Scientist: The target is a DUF3368 domain-containing protein from unclassified Bacteroidota.

Target sequence: MPVCLPDTSCLIHLDRIDRLDLLRALYDDVRIPPAVRHEYGDAPKGIEVASAPEEMLVRLLRRTVDAGEAEVIARATELDNSHAILDDAAARREASELELTVLGTVGLILRAKQAGHISAVRPLLDALQGSGFWMSDALYQHALRRAGEE

Starting antibody Fv, each chain numbered sequentially: VH: QVQLVQSGGEVKKPGASVKVSCKASGYTFRGSVISWVRQAPGQGLEWMGWILTRSGGTKYAQKVQGRVSMTIDTHTSTANMELRSLRSDDTAVYYCAKWEESDSRNYETHGMGVWGQGTTVTVSS VL: DVVMTQSPLSLPVTLGQPASISCRSSQSFSHRLRIGAFSWFQQRPGQSPRRLIYKVSNRASGVPDRFSGSGSGTDFTLKISRVEAEDVGVYYCMQRLQHPITFGGGTKVEIK

Computed backbone of the complex, before any changes:
């Protein structure tokens, strides 16, 4: 079971649609670094605040990404098996160049359906849009197709 | 230019229903969010809900839950809001408002950038 | 519900002088996505609201540069550097941090 490392954006968006529960439904071990806790606020129930990752990589990453994103990525490099949950394009690019396993908030929702924790993705994708999460029509249709809900 | 044009004002009796339309032009209707906001005389703004023009998905404010229905007609680029079982305290100006297109770098939509002209609904005995 | 508290409720201002309106939120805007959920609106007498400022400090298209927004955390300010007659109206802050979407109670700006 991989360690789940959600960024602040994932926490905010899931909180907005009242589905923070999906993190612990999918993962036994969910950790946030100090920068994510600072940006988000108090850790949600069942989510651990871990120690800071190594400073050097964090400093390098902060040239292109936010502090929370940098600490998520750096922590992910220190673990053998992790899922970094990142939505920002720059953060996803940095994580992919480091060969990390990256999901977005939409990808997390897809996994929740595939694992049987929700019956449909469409209501949650609509709730995300109504909470201010932007997604292209291509991403929306792709998610529905992957979920078998076209 | 982006425009939202609403239907004309109405006078209703308690217990009746009202349907307010909001016709959009100057942009691609599907893929947006339309919010409905009302303003009682001399009062501030109160959010009633939104509808997604891509799917027709809705979210309603709890105060009007059960009495409100929001719908879309993509052929006419029109959003509709129906409020049933009217009471005197439903007397207000009703606005539709379109959320602006997103900042793609931040994956977010900025709310209520374009507003309709308002529709006055008066509920009196 | 997130409560947005504006002050003052009424703001008489002399033409050409600055005006300042405060909005306090019951929830913090500590991240760029939370900051993106904050806006200021103007409603002139007899008109529909129009958006002045989005993301705390970004002027909407067509809004004069005498309007500026600032703030962080829970405390936000709209400033008019030099009030003009057309600035008379009611100003509202709004949050989209969570549902229901809520507005401040309004600040009525008028010329004294």
């Amino acid at each position: 079971m991989p360690v789940c490392l959600p960024d602040t954006s994932c926490l905010i968006h899931l909180d907005r649609i009242d589905r923070l529960d999906l993190l612990r439904a999918l993962y036994d071990d969910v950790r946030i670094p100090p920068a994510v806790r600072h940006e988000y606020g108090d850790a949600p129930k069942g989510i651990e605040v871990a120690s800071a990752p190594e400073e050097m990589l964090v400093r390098l990453l902060r040239r292109t990404v936010d502090a929370g994103e940098a600490e998520v990525i750096a922590r992910a490099t220190e673990l053998d098996n992790s899922h970094a949950i990142l939505d920002d394009a720059a953060a996803r690019r940095e994580a992919s160049e480091l060969e990390l396993t990256v999901l977005g908030t939409v990808g997390l929702i897809l996994r929740a359906k595939q694992a049987g924790h929700i019956s449909a993705v469409r209501p949650l994708l609509d709730a995300l849009q109504g909470s201010g999460f932007w997604m292209s029509d291509a991403l929306y249709q792709h998610a529905l197709r992957r979920a078998g809900e076209e | 230019q982006v425009q939202l044009v609403q239907s004309g004002g109405e006078v209703k009796k308690p217990g009746a229903s009202v349907k307010v339309s909001c016709k959009a032009s100057g942009y691609t209707f599907r893929g947006s969010v339309i919010s409905w906001v009302r303003q009682a005389p001399g009062q501030g703004l109160e959010w009633m809900g939104w509808i997604l023009t891509r799917s027709g998905g809705t979210k309603y404010a709890q105060k009007v839950q059960g009495r409100v229905s929001m719908t879309i007609d993509t052929h006419t680029s029109t959003a509709n809001m129906e409020l049933r079982s009217l009471r005197s305290d439903d007397t207000a100006v009703y606005y539709c408002a379109k959320w602006e297109e997103s900042d793609s770098r931040n994956y977010e939509t900025h709310g209520m950038g374009v507003w309709g002209q308002g529709t006055t609904v008066t509920v009196s005995s | 519900d997130v409560v947005m508290t504006q002050s003052p409720l009424s703001l008489p201002v002399t033409l050409g002088q600055p005006a300042s309106i405060s909005c306090r939120s019951s929830q913090s805007f500590s991240h760029r996505l939370r900051i993106g959920a904050f806006s200021w609106f103007q409603q002139r007498p007899g008109q529909s609201p129009r958006r002045l400022i989005y993301k705390v400090s970004n002027r909407a298209s067509g809004v004069p540069d005498r309007f500026s927004g600032s703030g962080s955390g829970t405390d936000f300010t709209l400033k008019i550097s030099r009030v003009e007659a057309e600035d008379v109206g009611v100003y509202y802050c709004m949050q989209r941090l969570q549902h229901p979407i809520t507005f401040g109670g309004g600040t009525k700006v008028e010329i004294k």

Colleague: All structures and binding effects here are computed, not measured, and may be mistaken.

Scientist: The first design pairs heavy S55L with light R32G. The serine hydrogen-bonds to target D126, and the arginine forms salt bridges with target D66 and E69. What happens?

Colleague: It comes out far behind the start in the prediction, with no reliable bound arrangement. Neither leucine nor glycine has a side chain that can pair with those acids, so either substitution could be responsible.

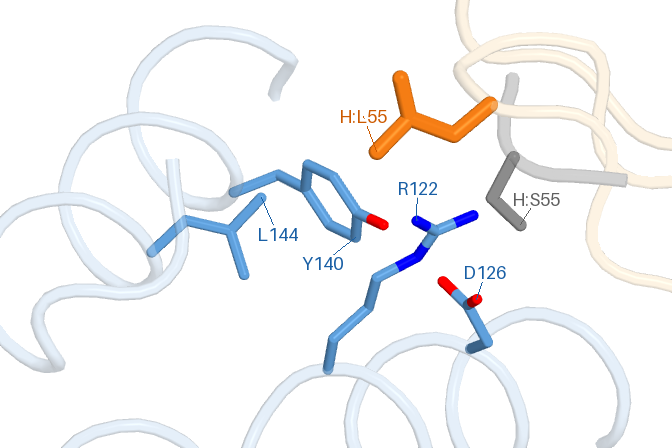
Heavy S55L near target R122, D126 and Y140, with the old side chain gray, the new one orange and target residues blue. Here and below, any dashes link polar atoms that lie close in one sampled model; the text counts only contacts that most of the models share.

Scientist: What about heavy R54K with light L97E? Heavy R54 hydrogen-bonds to target Q129, pairs with D137 and rests on Y140. The backbone of light L97 bonds to target R16.

Colleague: Computed binding stays level, so the start remains the working design. The lysine keeps Y140 but trades its polar partners for the target's M135 backbone, while the glutamate forms a salt bridge with R16. Light CDR1 also loses some contacts, so gains and losses may cancel.

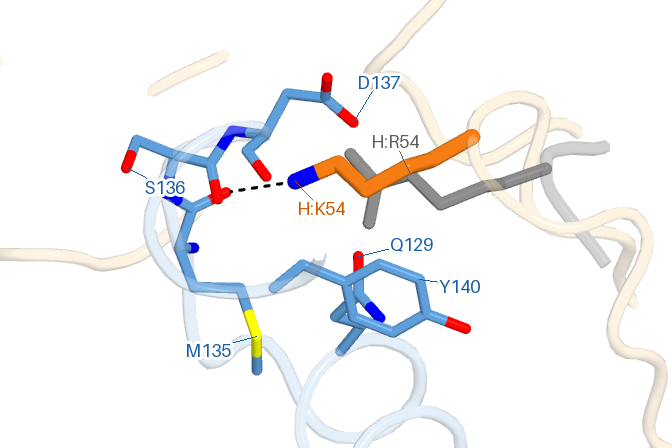
Heavy R54K with target Q129, M135, D137 and Y140.

Scientist: Next come heavy W99S, heavy E108K and light R34I. The tryptophan lies against target G130, and the glutamate grazes G132 and W134. The arginine contacts target I12 and Y40 and bonds to the E39 and Y40 backbones.

Colleague: That is a large predicted loss, and the complex becomes too uncertain to read. Removing a broad ring, reversing a charge and deleting hydrogen-bond donors could each contribute.

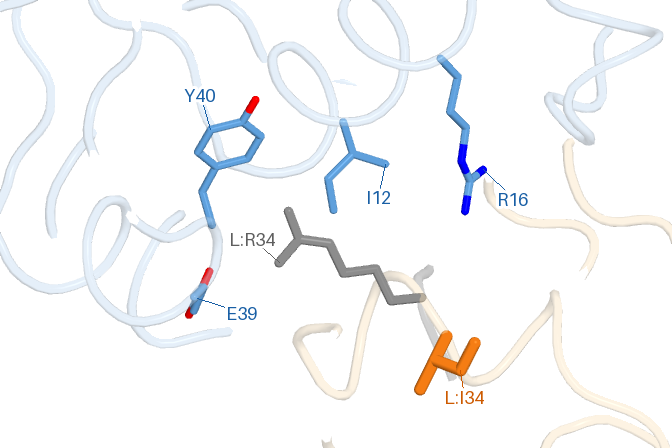
Light R34I, laid onto the earlier design's pose, with target I12, R16, E39 and Y40.

Scientist: Heavy V33 and L52 both touch target Q129, L52 also meets D126, and light H99 sits against target S131. How do heavy V33H, heavy L52Q and light H99W fare together?

Colleague: Computed binding goes down sharply, again without a trustworthy placement. Larger or more polar side chains may fit poorly against this helix, though no single substitution can be blamed.

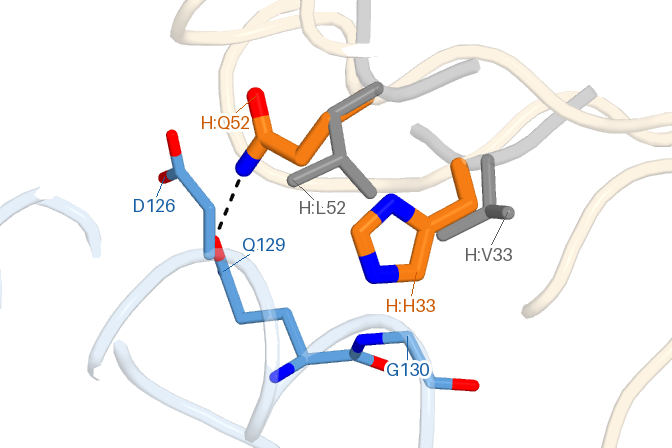
Heavy L52Q and V33H with target D126, Q129 and G130.

Scientist: And light H99E alone, replacing that histidine against target S131?

Colleague: The prediction hardly moves, and the histidine stays. The glutamate only brushes target G130, and heavy W50 loses its bond to the G130 backbone. The histidine's contact appears dispensable.

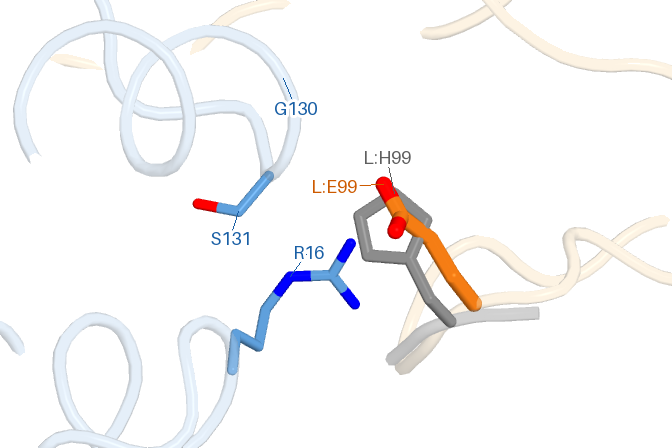
Light H99E with target R16, G130 and S131.

Scientist: Now take light R34W alone. That arginine lies on target I12 and Y40 and bonds to the E39 and Y40 backbones.

Colleague: It comes out behind in the prediction. The tryptophan settles on target D15 and R16 instead, and light R32 loses its salt bridge to target E69. Heavy E108 gains bonds to target H13 and R16, evidently without compensating. Arginine probably suits this spot because its long arm can donate hydrogen bonds to several backbone carbonyls.

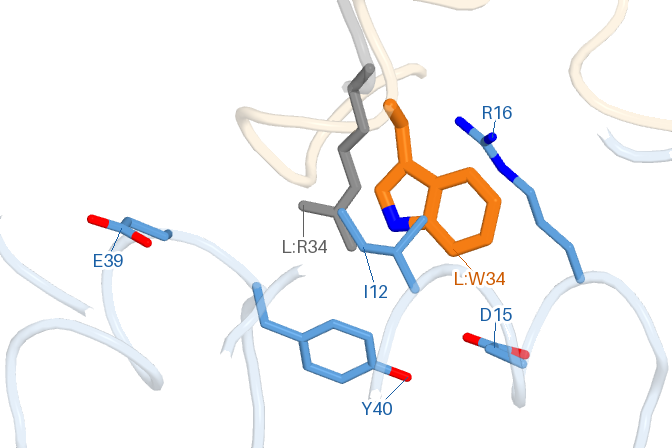
Light R34W with target I12, D15, R16, E39 and Y40.

Scientist: Heavy G57 is only just in reach of target D126. What does heavy G57F do?

Colleague: It gives a predicted loss, even though the ring packs against target D126 and A127. A bulky hydrophobic group may crowd the helix or shield the aspartate from water.

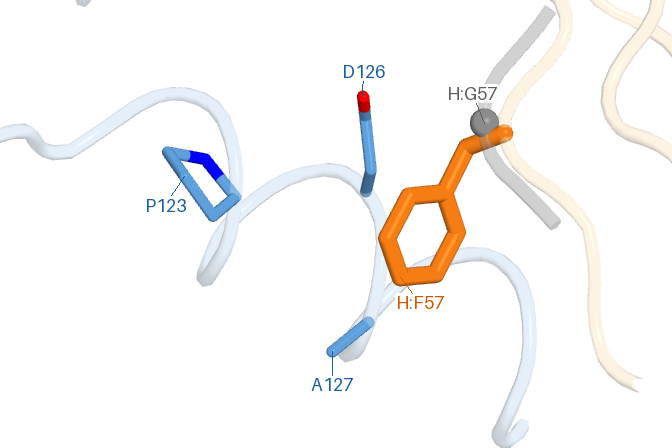
Heavy G57F with target P123, D126 and A127.

Scientist: How about light L33T? The leucine touches target S9 and H13, and its backbone bonds to R16.

Colleague: Computed binding goes up, making this the working design. The threonine keeps H13 and the R16 bond but contacts I12 in place of S9. Elsewhere, the heavy G31 backbone gains a bond to target Q129. A shorter, partly polar side chain may sit more comfortably against this helix.

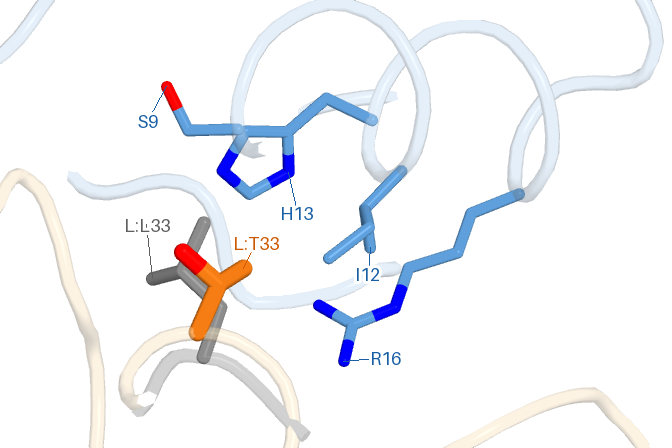
Light L33T with target S9, I12, H13 and R16.

Scientist: On that background, heavy Y107 contacts target D87, F133 and W134, and pairs backbone to backbone with W134. What follows from heavy Y107N?

Colleague: It ties in the prediction and is not adopted. The asparagine keeps F133 and the backbone pairing, and adds a side-chain bond to the W134 backbone. That may offset the lost ring packing.

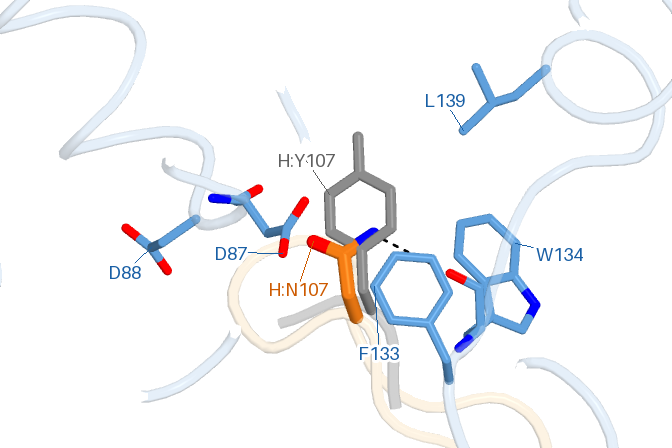
Heavy Y107N with target D87, D88, F133 and W134.

Scientist: Consider heavy V33M, heavy R54L and light S30R. The valine touches target Q129, the arginine engages D137 and Y140, and the serine bonds to the E39 backbone.

Colleague: The predicted loss is large. The leucine reaches D137 and Y140 but cannot form a salt bridge. The methionine merely skims G130, and the new arginine skims E39 and G41. Heavy G31 loses target Q129 and heavy W99 loses G130, suggesting a looser hold on that helix. Since the design containing R54K held level without the bridge, its loss may not be the whole explanation.

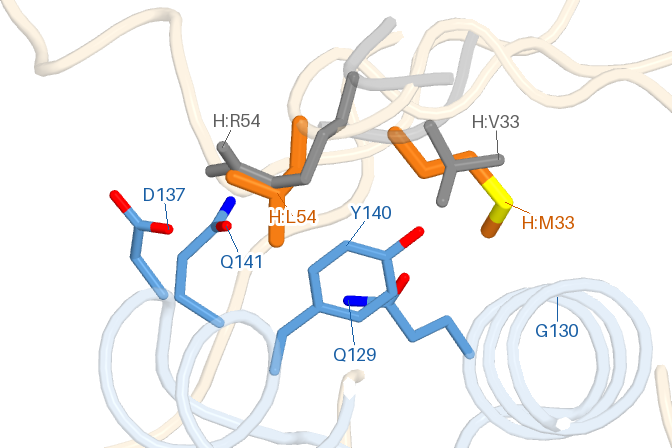
Heavy R54L and V33M with target Q129, G130, D137 and Y140.

Scientist: What of heavy S32N, heavy E108D and light A37Y? The old residues make only glancing contact: the serine with target Q129, the glutamate with G132 and W134, and the alanine with R16.

Colleague: Computed binding goes down. Both heavy positions remain marginal, while the tyrosine presses on R16. Light T33 loses target H13, and light R34 loses its E39 bond and Y40 packing. The ring may displace light CDR1, but its effect is not isolated.

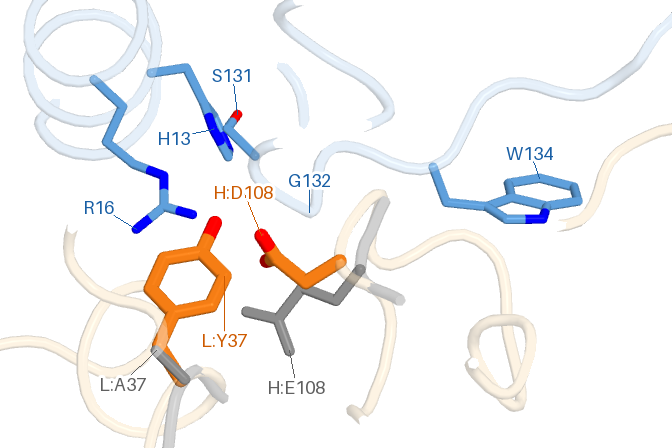
Light A37Y and heavy E108D with target H13, R16, G132 and W134.

Scientist: Heavy S104 grazes target W134. Does heavy S104G change anything?

Colleague: There is no real predicted change, and the serine stays. The glycine makes no lasting contact, heavy T109 picks up W134, and light R32 loses a salt bridge to target D88. This side chain seems to contribute little.

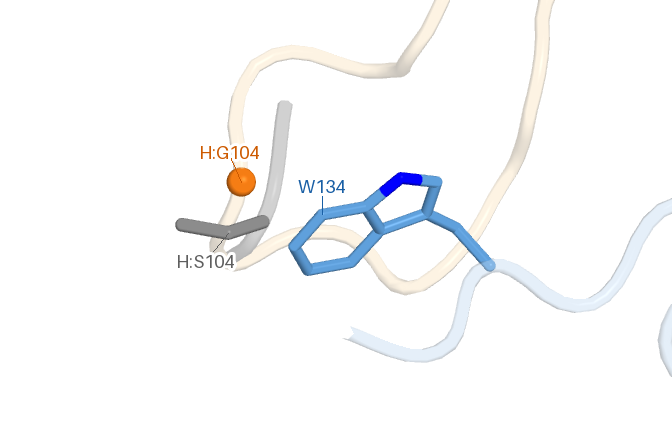
Heavy S104G with target W134.

Scientist: Then there is heavy T109H with light H31S. The threonine rests on target G132, with their backbones bonded, and the histidine fits against target T8, I12 and E39.

Colleague: This pair falls far behind in the prediction, with no dependable binding geometry. Histidine may be too large beside G132, or serine too small to replace the ring's packing.

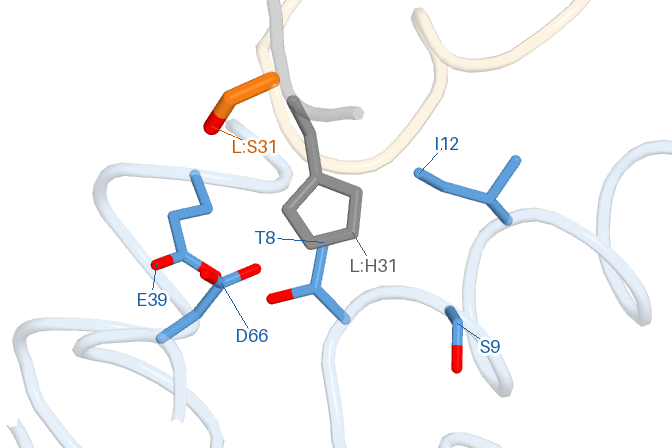
Light H31S, laid onto the earlier design's pose, with target T8, I12 and E39.

Scientist: Suppose heavy S32N, G57A and Y107N come together. The serine brushes target Q129, the glycine now has no consistent partner, and the tyrosine contacts D87, F133 and W134.

Colleague: That yields a predicted gain, and all three enter the working design. Heavy N32 still only brushes Q129, A57 packs on D126, and N107 again bonds to the W134 backbone. A methyl may fill space at 57 where phenylalanine is too bulky. Y107N alone was neutral, which makes the alanine a plausible contributor, but the credit belongs to the combination.

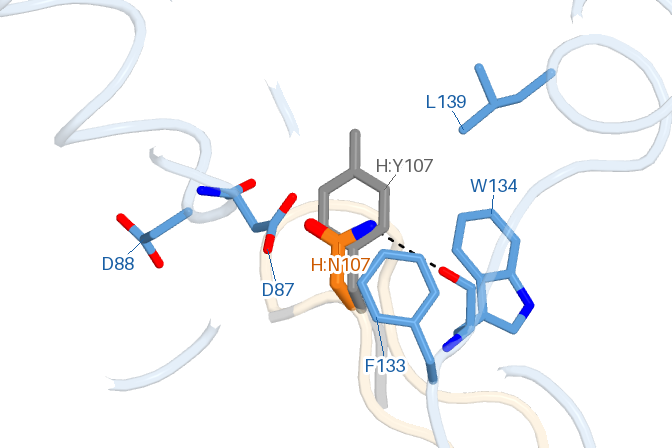
Heavy Y107N with target D87, D88, F133 and W134.

Scientist: What about heavy N106D with light Q98R? The asparagine is at the fringe of target D88, and the glutamine has no regular contact.

Colleague: The pair comes out ahead in the prediction and becomes the working design. The arginine forms a salt bridge with target D15, while the aspartate stays clear of the target and heavy N107 loses F133. The new charge pair is the likeliest reason, although neither substitution appears alone.

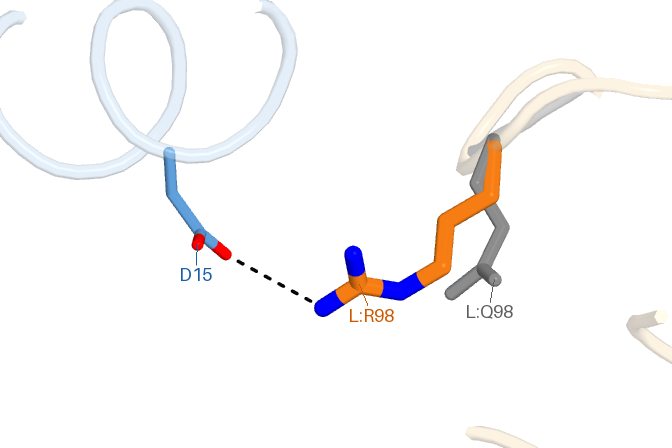
Light Q98R with target D15.

Scientist: And light A37S with light F38L? The alanine just reaches target R16, and the phenylalanine has no stable contact with the target.

Colleague: Computed binding goes down steeply. Neither position gains a contact, yet light R34 loses its bonds to the target's E39 and Y40 backbones, and light R32 loses target D88. These residues may support the shape of light CDR1 from behind.

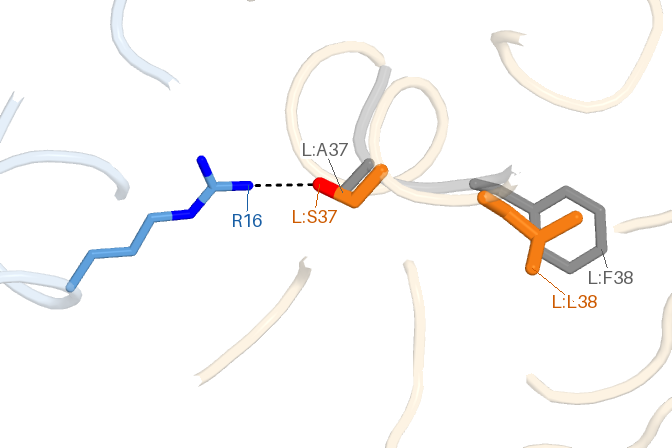
Light A37S and F38L with target R16.

Scientist: Which design is best overall?

Colleague: The one carrying heavy S32N, G57A, N106D and Y107N with light L33T and Q98R. It comes out far ahead of the start in the prediction, with a confidently modelled interface.

Its sequence: VH: QVQLVQSGGEVKKPGASVKVSCKASGYTFRGNVISWVRQAPGQGLEWMGWILTRSGATKYAQKVQGRVSMTIDTHTSTANMELRSLRSDDTAVYYCAKWEESDSRDNETHGMGVWGQGTTVTVSS VL: DVVMTQSPLSLPVTLGQPASISCRSSQSFSHRTRIGAFSWFQQRPGQSPRRLIYKVSNRASGVPDRFSGSGSGTDFTLKISRVEAEDVGVYYCMQRLRHPITFGGGTKVEIK

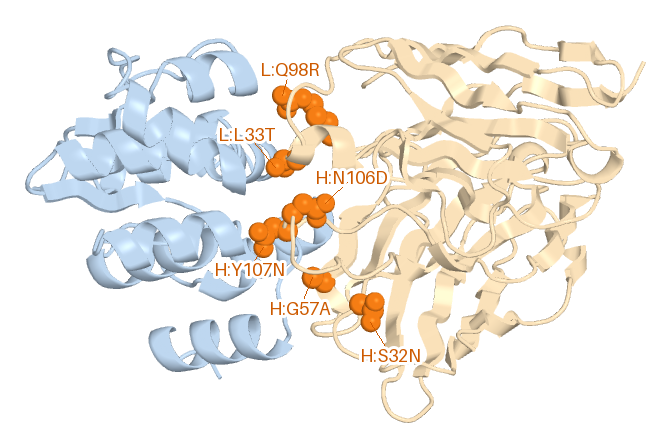
The whole final complex, with the target pale blue, the binder pale orange and side chains that differ from the start as orange spheres.

Scientist: So what does this target want from a binder?

Colleague: On the light chain, the predictions favor arginines facing acids and backbone carbonyls: R32 at target D66, E69 and D88, R34 at the E39 and Y40 backbones, and R98 at D15. Light H31 and the compact T33 fit against the helix around target I12.

On the heavy chain, they favor close packing along target D126 to G130, from V33, W50, L52, W99 and a small A57. Heavy S55 supplies a hydrogen bond to target D126, and a positive side chain at heavy 54 reaches toward D137 and Y140. Heavy N107 and T109 hold the target's G132 to W134 loop largely through backbone bonds, so 107 needs no ring.

The predictions argue against bulky aromatics at heavy 57 or light 34, where new packing comes with a loss. With less certainty, since those substitutions come in groups, they also argue against stripping polar partners from the target's acids, enlarging heavy V33, or disturbing light A37 and F38, which seem to brace the loop that binds.